# Reshaping a minibinder for a phage head-to-tail stopper

Our target was the head-to-tail stopper of a tailed phage, from the class Caudoviricetes. The site lay across several of its strands and a neighbouring loop, with a helical stretch to one side.

The target sequence: MLPSFADSTVLRVRPTWSRDARNNKVPDYGPAVPRVPLPGCHVEPGASLEVMGGVGDRFGGRDSVSIRWTVFAPPGVDVVATDAIELEDGVLYQVNGEPMRFKSPTGALSHVLFTLIDWK

The starting minibinder, 70 residues long: SRLLDEVRRLGERVARRLERKRGPISAEMNRNPLRRAIRSTEREAGEPEEYAAGMRVLIEDARAWLRILQ

In silico complex, binder last:
């Protein structure tokens, strides 16, 4: 429940995959799927799409895709675009696109950045 | 301090070149962890030599960036 500024542990949910009756792959993020702790992260309230992609409704309009959180994670963290992340508030978020992996020349500032959006 | 001033000066120079060559997100991806690393070094160094070593690590990384981002 801490917003930004604190080192945080987030929980990675790597879905298990099954097939539905029509043979489509379906991910399962439910409670039986392991929550894997990812320590050493820094979580900030997301840069809103109002700044990056134009102004949405500033007074709480309908949800479109908007970035709720930005996560700074240690280099080499095992997070991919199909993962979900559970934060300390107990809420499950979708990883928004591929994590960006930043390598500084000596490694001193290397990290992984990914953003989180509301489920669906 | 002189080392901190150097870290800040070089870091901003790196960020400007990153922004020019790779865009504003890349610049922020360097600025943000640099700010965190400075704060961590200031909080955790118990001795002047630990502080200097931490700042020199950041200077070395910035100088390496400037060689890459000509």
């Amino acid at each position: 429940m801490l917003p930004s500024f604190a080192d945080s542990t987030v929980l990675r949910v790597r879905p298990t995959w099954s097939r539905d009756a029509r043979n489509n792959k379906v991910p399962d993020y439910g409670p039986a799927v392991p929550r894997v702790p990812l320590p050493g992260c820094h979580v900030e309230p997301g840069a809103s799409l109002e700044v990056m992609g134009g102004v949405g409704d500033r007074f709480g309009g309908r949800d479109s895709v908007s970035i709720r959180w930005t996560v700074f994670a240690p280099p080499g963290v095992d997070v991919v675009a199909t993962d979900a992340i559970e934060l300390e508030d107990g809420v499950l978020y979708q990883v928004n696109g591929e994590p960006m992996r930043f390598k500084s020349p000596t490694g001193a500032l290397s990290h992984v950045l990914f953003t989180l959006i509301d489920w669906k | 301090s002189r080392l901190l001033d150097e870290v800040r000066r070089l870091g901003e120079r790196v960020a400007r070149r990153l922004e020019r060559k790779r865009g504003p997100i890349s610049a922020e991806m360097n600025r943000n962890p640099l700010r965190r690393a400075i704060r961590s070094t200031e909080r955790e160094a118990g001795e002047p030599e630990e502080y200097a070593a931490g700042m020199r690590v950041l200077i070395e990384d910035a100088r390496a960036w400037l060689r890459i981002l000509q």

The binder met this surface mainly with its second and third helices. Each variant was made from, and compared with, the best design so far, which we'll call the template. All structures and outcomes were computed predictions, with no experiment to confirm them.

## 1. R36Q and E60W

We began with R36Q and E60W, and predicted affinity fell sharply. Arg36 on helix 2 had only grazed the target's His42, as Glu60 on helix 3 had its Thr106. The variant could not be placed reliably on the target. Such light contacts did not explain the loss, and neither swap could be singled out.

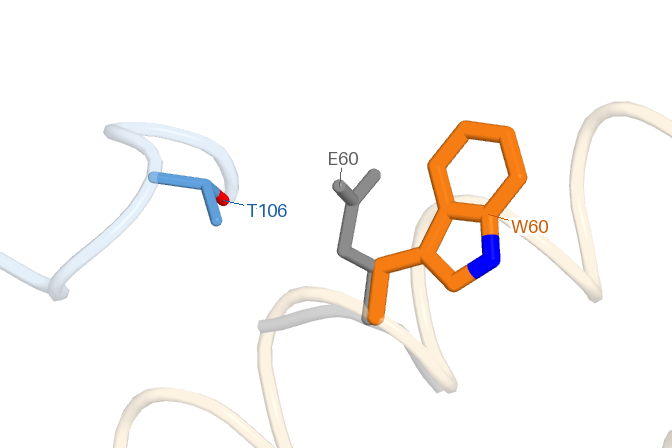
E60W beside target Thr106, laid onto the template's pose, with the old side chain gray, the new one orange and the target's residues blue. In every panel, a dashed line is a polar contact in that particular model; the discussion ignores those that don't recur across predictions.

## 2. R36H and D61Y

With R36H and D61Y, the modelled interaction got much weaker. Arg36 had only skimmed the target, but Asp61 on helix 3 had hydrogen-bonded to target Ser104 and Thr106, including the latter's backbone. No dependable binding geometry remained. A bulky tyrosine plausibly could not replace that compact carboxylate, though the histidine may have contributed.

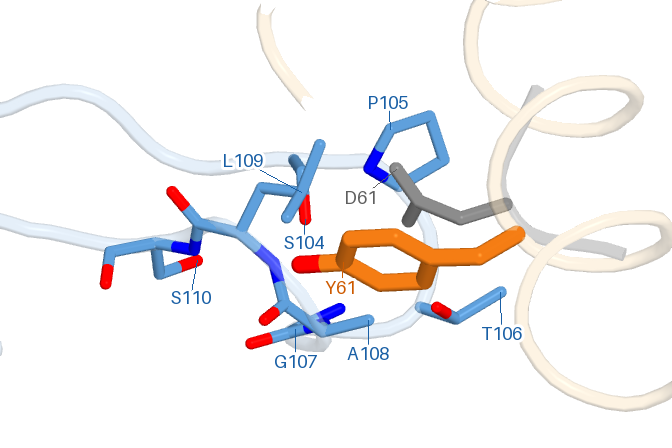
D61Y overlaid on the template's pose, beside the target loop from Ser104 to Ser110.

## 3. E28M

Next came E28M on helix 2, and predicted affinity rose. The glutamate had made no lasting contact, whereas methionine reached Leu113 on a target strand. A flexible nonpolar chain probably covered that leucine better than a charged one could. Met28 entered the template.

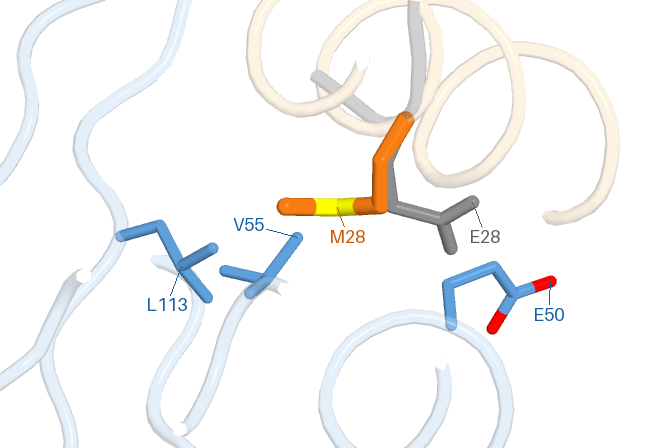
E28M near target Glu50, Val55 and Leu113, with the old binder laid onto the new pose.

## 4. M28L and D61Y

Pairing M28L with D61Y was predicted to be severely damaging. The swaps replaced both the methionine against target Leu113 and the aspartate bonded to the target loop, and the binder's placement became uncertain. Tyr61 had now appeared in two large losses, making it the likelier cause, although it had not been tested alone.

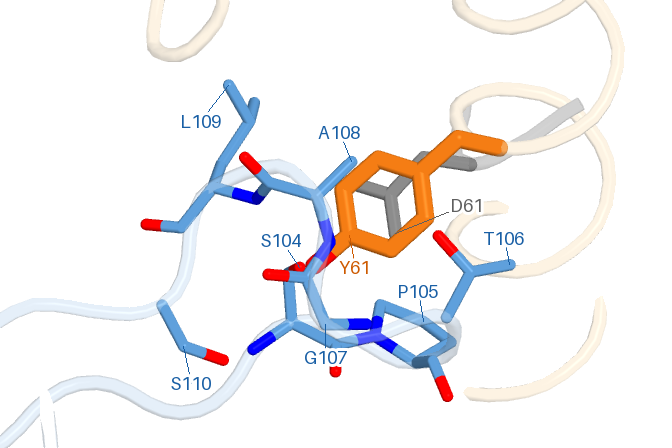
D61Y superimposed on the template's pose, near target Ser104, Thr106 and Ala108.

## 5. M29F and D61E

The variant with M29F and D61E was expected to be a weaker binder. Met29 on helix 2 had nestled among target Met100, Phe102, His111 and Leu113, while phenylalanine met only Leu109. Glu61 kept the loop hydrogen bonds, but the binder shifted, its Asn30 leaving target Phe102 and its Pro33 leaving Leu109. Either the rigid ring or the longer acid could have displaced it.

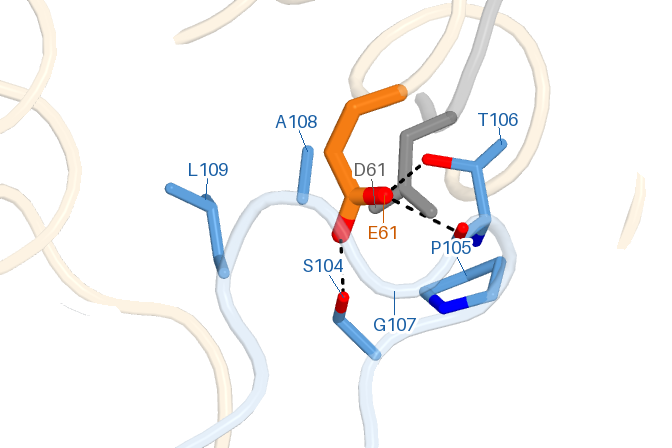
D61E beside the target loop from Ser104 to Leu109.

## 6. L34F

After L34F on helix 2, predicted affinity fell steeply. Both side chains touched target Leu109, but with phenylalanine the binder moved. Its Asn30 gained a hydrogen bond to target His111, while its Met29 and Pro33 lost that histidine, and Met29 also left target Phe102. The larger ring seemed to pry its neighbours away.

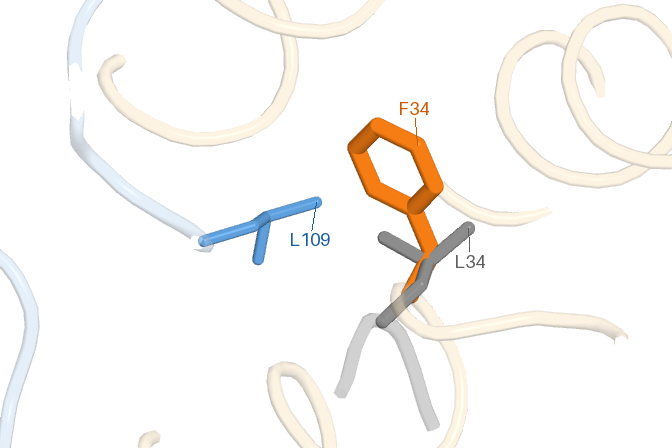
L34F next to target Leu109.

## 7. W65V

W65V on helix 3 made the modelled interaction far weaker. Tryptophan had lain across target Phe102, Ser104 and Pro105, and with valine no trustworthy arrangement emerged. A small branched side chain presumably could not replace a broad aromatic face spanning strand and loop.

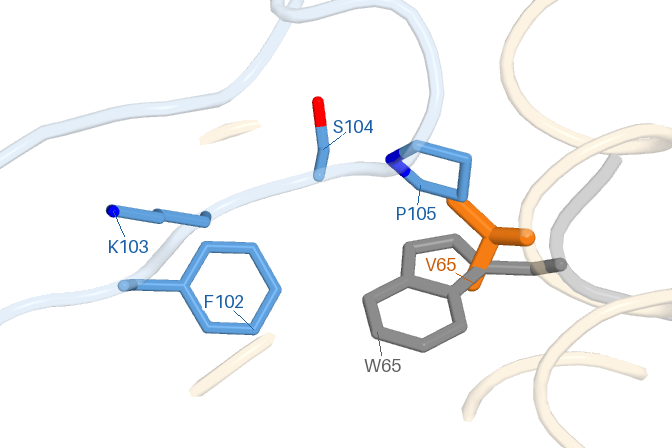
W65V laid onto the template's pose, with target Phe102 through Pro105.

## 8. P33A

The swap P33A was predicted to be advantageous. Proline had touched target Leu109 and His111, and alanine kept only Leu109, while binder Arg36 left target His42. The contacts therefore did not explain the gain. Perhaps alanine, which has the backbone NH that proline lacks, suited helix 2 better. Ala33 joined Met28 in the template.

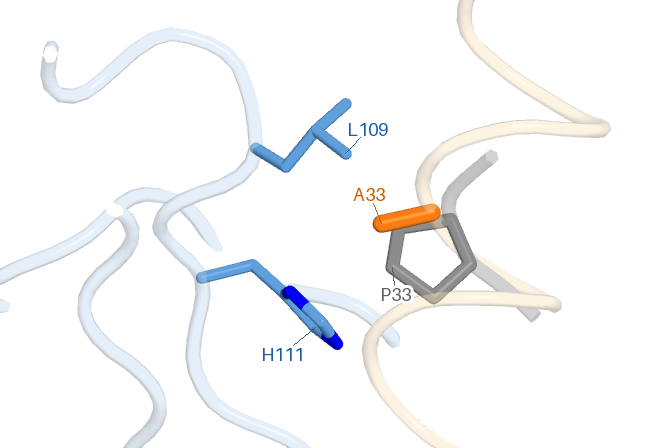
P33A beside target Leu109 and His111.

## 9. W65V

W65V was tried on the updated template, and predicted affinity fell heavily. Without the tryptophan against target Phe102, Ser104 and Pro105, the complex again could not be modelled with confidence. The gain in helix 2 apparently could not compensate.

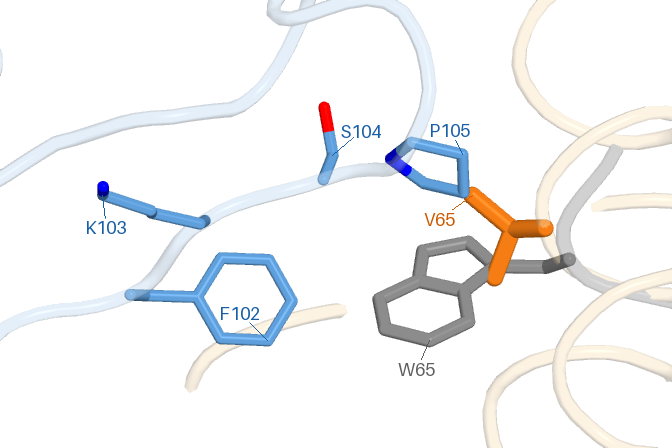
W65V overlaid on the updated template's pose, near target Phe102, Ser104 and Pro105.

## 10. A64T

With A64T on helix 3, the design was expected to be a much weaker binder. Alanine's methyl group had rested against target Pro105, and the threonine variant found no convincing fit. That spot probably left little room for a branched, polar side chain.

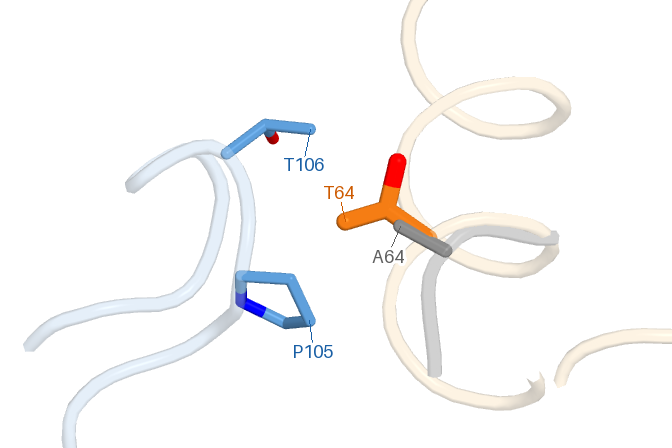
A64T superimposed on the template's pose, beside target Pro105 and Thr106.

## 11. N30I and R39E

Combining N30I and R39E on helix 2 weakened the modelled interaction. Isoleucine kept asparagine's contact with target Phe102 and added Leu109, while Glu39 gave up arginine's contact with target Phe5. Binder Arg35 gained a salt bridge to target Glu44, and binder Arg36 returned to target His42. Added contacts were evidently no guarantee, and the responsible swap remained unclear.

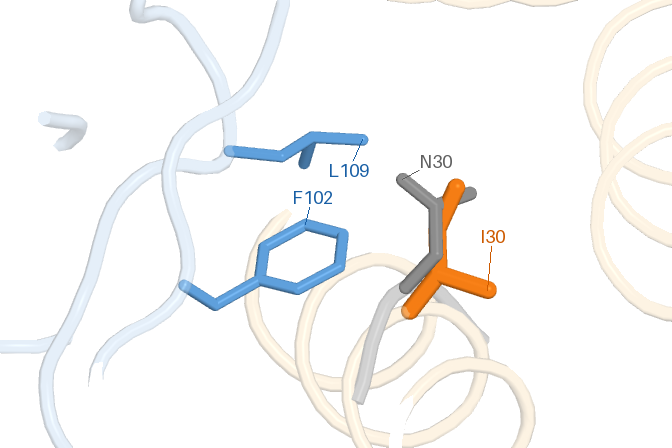
N30I with target Phe102 and Leu109.

## 12. R36H and R43K

R36H with R43K, both on helix 2, left predicted affinity about level. His36 retained arginine's contact with target Phe72, added Phe5 and hydrogen-bonded to target Glu44. Lys43 lost a faint touch on target Phe5, while the binder's Ser40 and its own Glu44 reached target Ser4. These additions brought no clear benefit, so the template stayed.

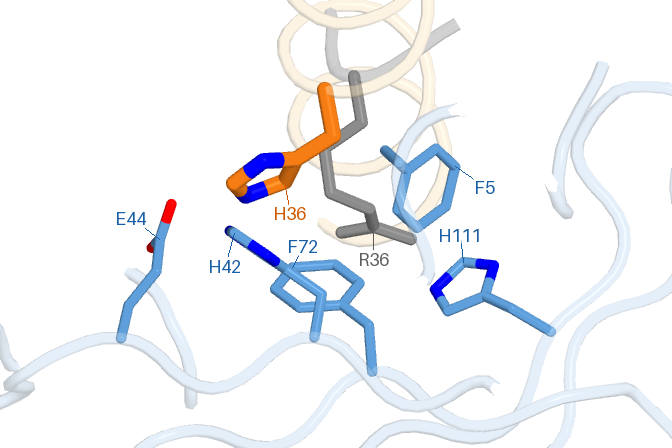
R36H among target Phe5, His42, Glu44, Phe72 and His111.

## 13. M28V

M28V was predicted to be tolerated, with little change either way. Valine traded methionine's contact with target Leu113 for Val51 and Gly54. This position seemed able to use either nearby nonpolar patch, and the template kept methionine.

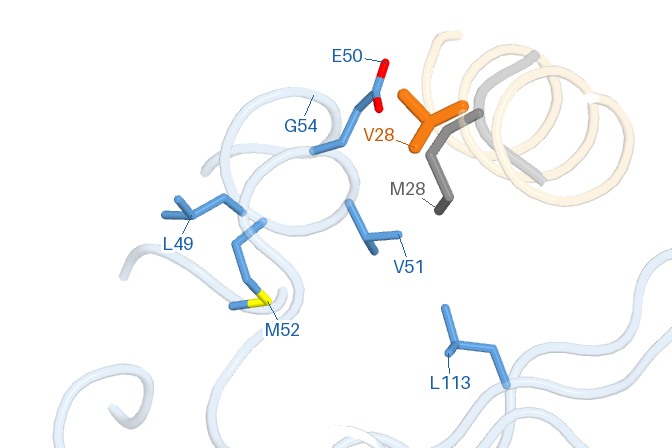
M28V near target Val51, Gly54 and Leu113.

## 14. D61W

When D61W was made alone, predicted affinity fell drastically. Aspartate had accepted hydrogen bonds from target Ser104 and Thr106, and its replacement left the binding mode unresolved. Here the loss belonged to position 61, probably because tryptophan's side chain was too large and could not accept those bonds.

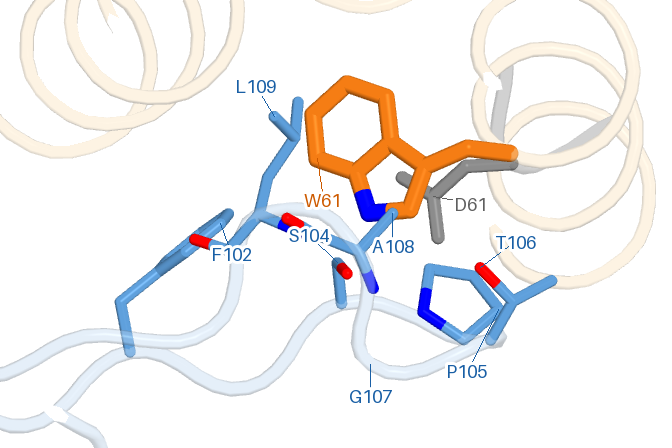
D61W laid onto the template's pose, with target Phe102 and Ser104 through Leu109.

## 15. A33L

A33L was predicted to be damaging. Leucine reached beyond target Leu109 to Phe72, Phe102 and His111, and binder Arg36 gained a salt bridge to target Glu44. However, binder Ile25, Met28 and Met29 lost target Met100, Leu113 and His111, respectively. Extra bulk may have lifted the earlier turns of helix 2 off the strands.

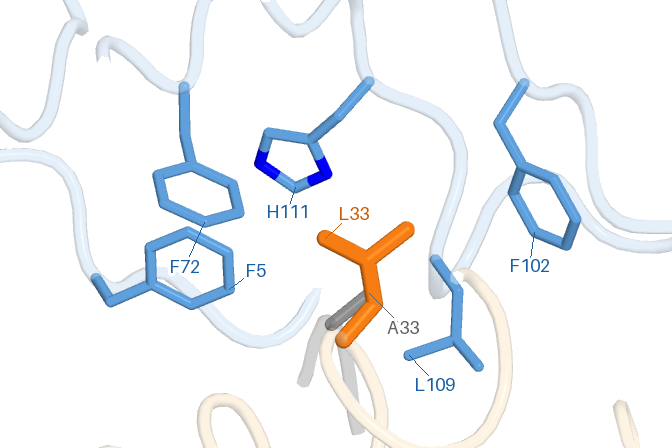
A33L among target Phe5, Phe72, Phe102, Leu109 and His111.

## 16. N32A and R39E

With N32A and R39E on helix 2, the modelled interaction got stronger. Asn32 had merely brushed target Phe72, whereas alanine settled against both it and Glu50. Glu39 left target Phe5 and sat near the like charge of target Glu44. Meanwhile, binder Met28 gained target Val55 and Met100, and binder Met29 gained Arg101. The smaller alanine may have let the helix sit closer, but neither swap was isolated. Both entered the template.

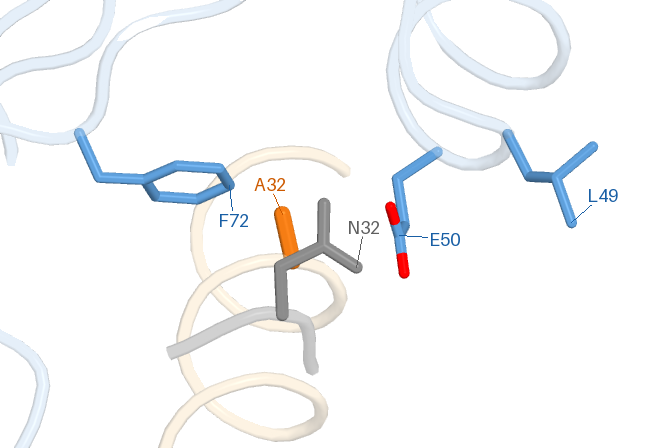
N32A beside target Leu49, Glu50 and Phe72.

## 17. N30V

Under N30V, predicted affinity was essentially unchanged. Valine lay against target Phe102, as asparagine had. Binder Asp61 picked up target Leu109, while binder Ala33 lost a contact it had regained with target His111. Similar size may have mattered more than polarity here, and the template kept Asn30.

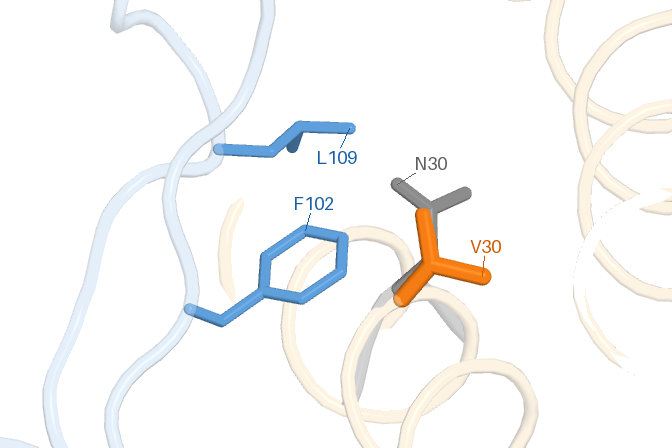
N30V next to target Phe102 and Leu109.

## What the predictions favored

The best design carried E28M, N32A, P33A and R39E, and was expected to be a far stronger binder than the start.

Its sequence: SRLLDEVRRLGERVARRLERKRGPISAMMNRAALRRAIESTEREAGEPEEYAAGMRVLIEDARAWLRILQ

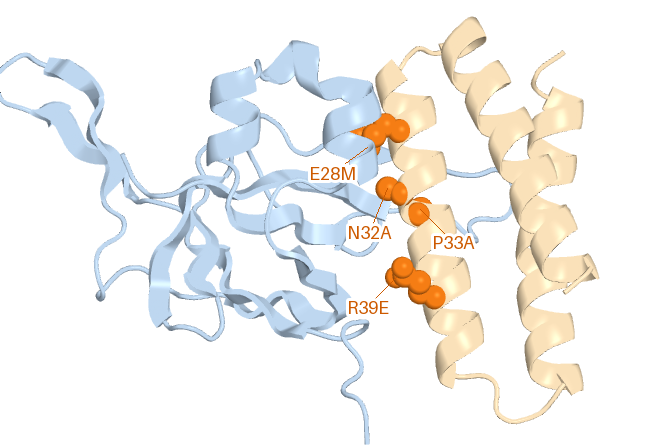
The whole final complex, with the target pale blue, the binder pale orange and the side chains that differ from the start as orange spheres.

So what did this target want? On binder helix 3, the predictions favored a close fit to the target loop: a short hydrogen-bond acceptor at 61 for Ser104 and Thr106, a small alanine at 64 against Pro105, and a broad tryptophan at 65 across Phe102 and Pro105.

On binder helix 2, they favored nonpolar side chains of suitable size. That meant methionine or valine at 28, flexible methionine at 29 over the target's strands, alanine at 33, and leucine at 34 against target Leu109. Alanine at 32 was favored too, though tested only alongside Glu39, and position 30 accepted asparagine or valine.

The predictions argued against aromatic rings at binder positions 34 and 61, threonine at 64, leucine at 33 and shrinking Trp65 to valine. Above all, they favored keeping both helices seated, since a larger side chain could win contacts for itself while costing its neighbours theirs.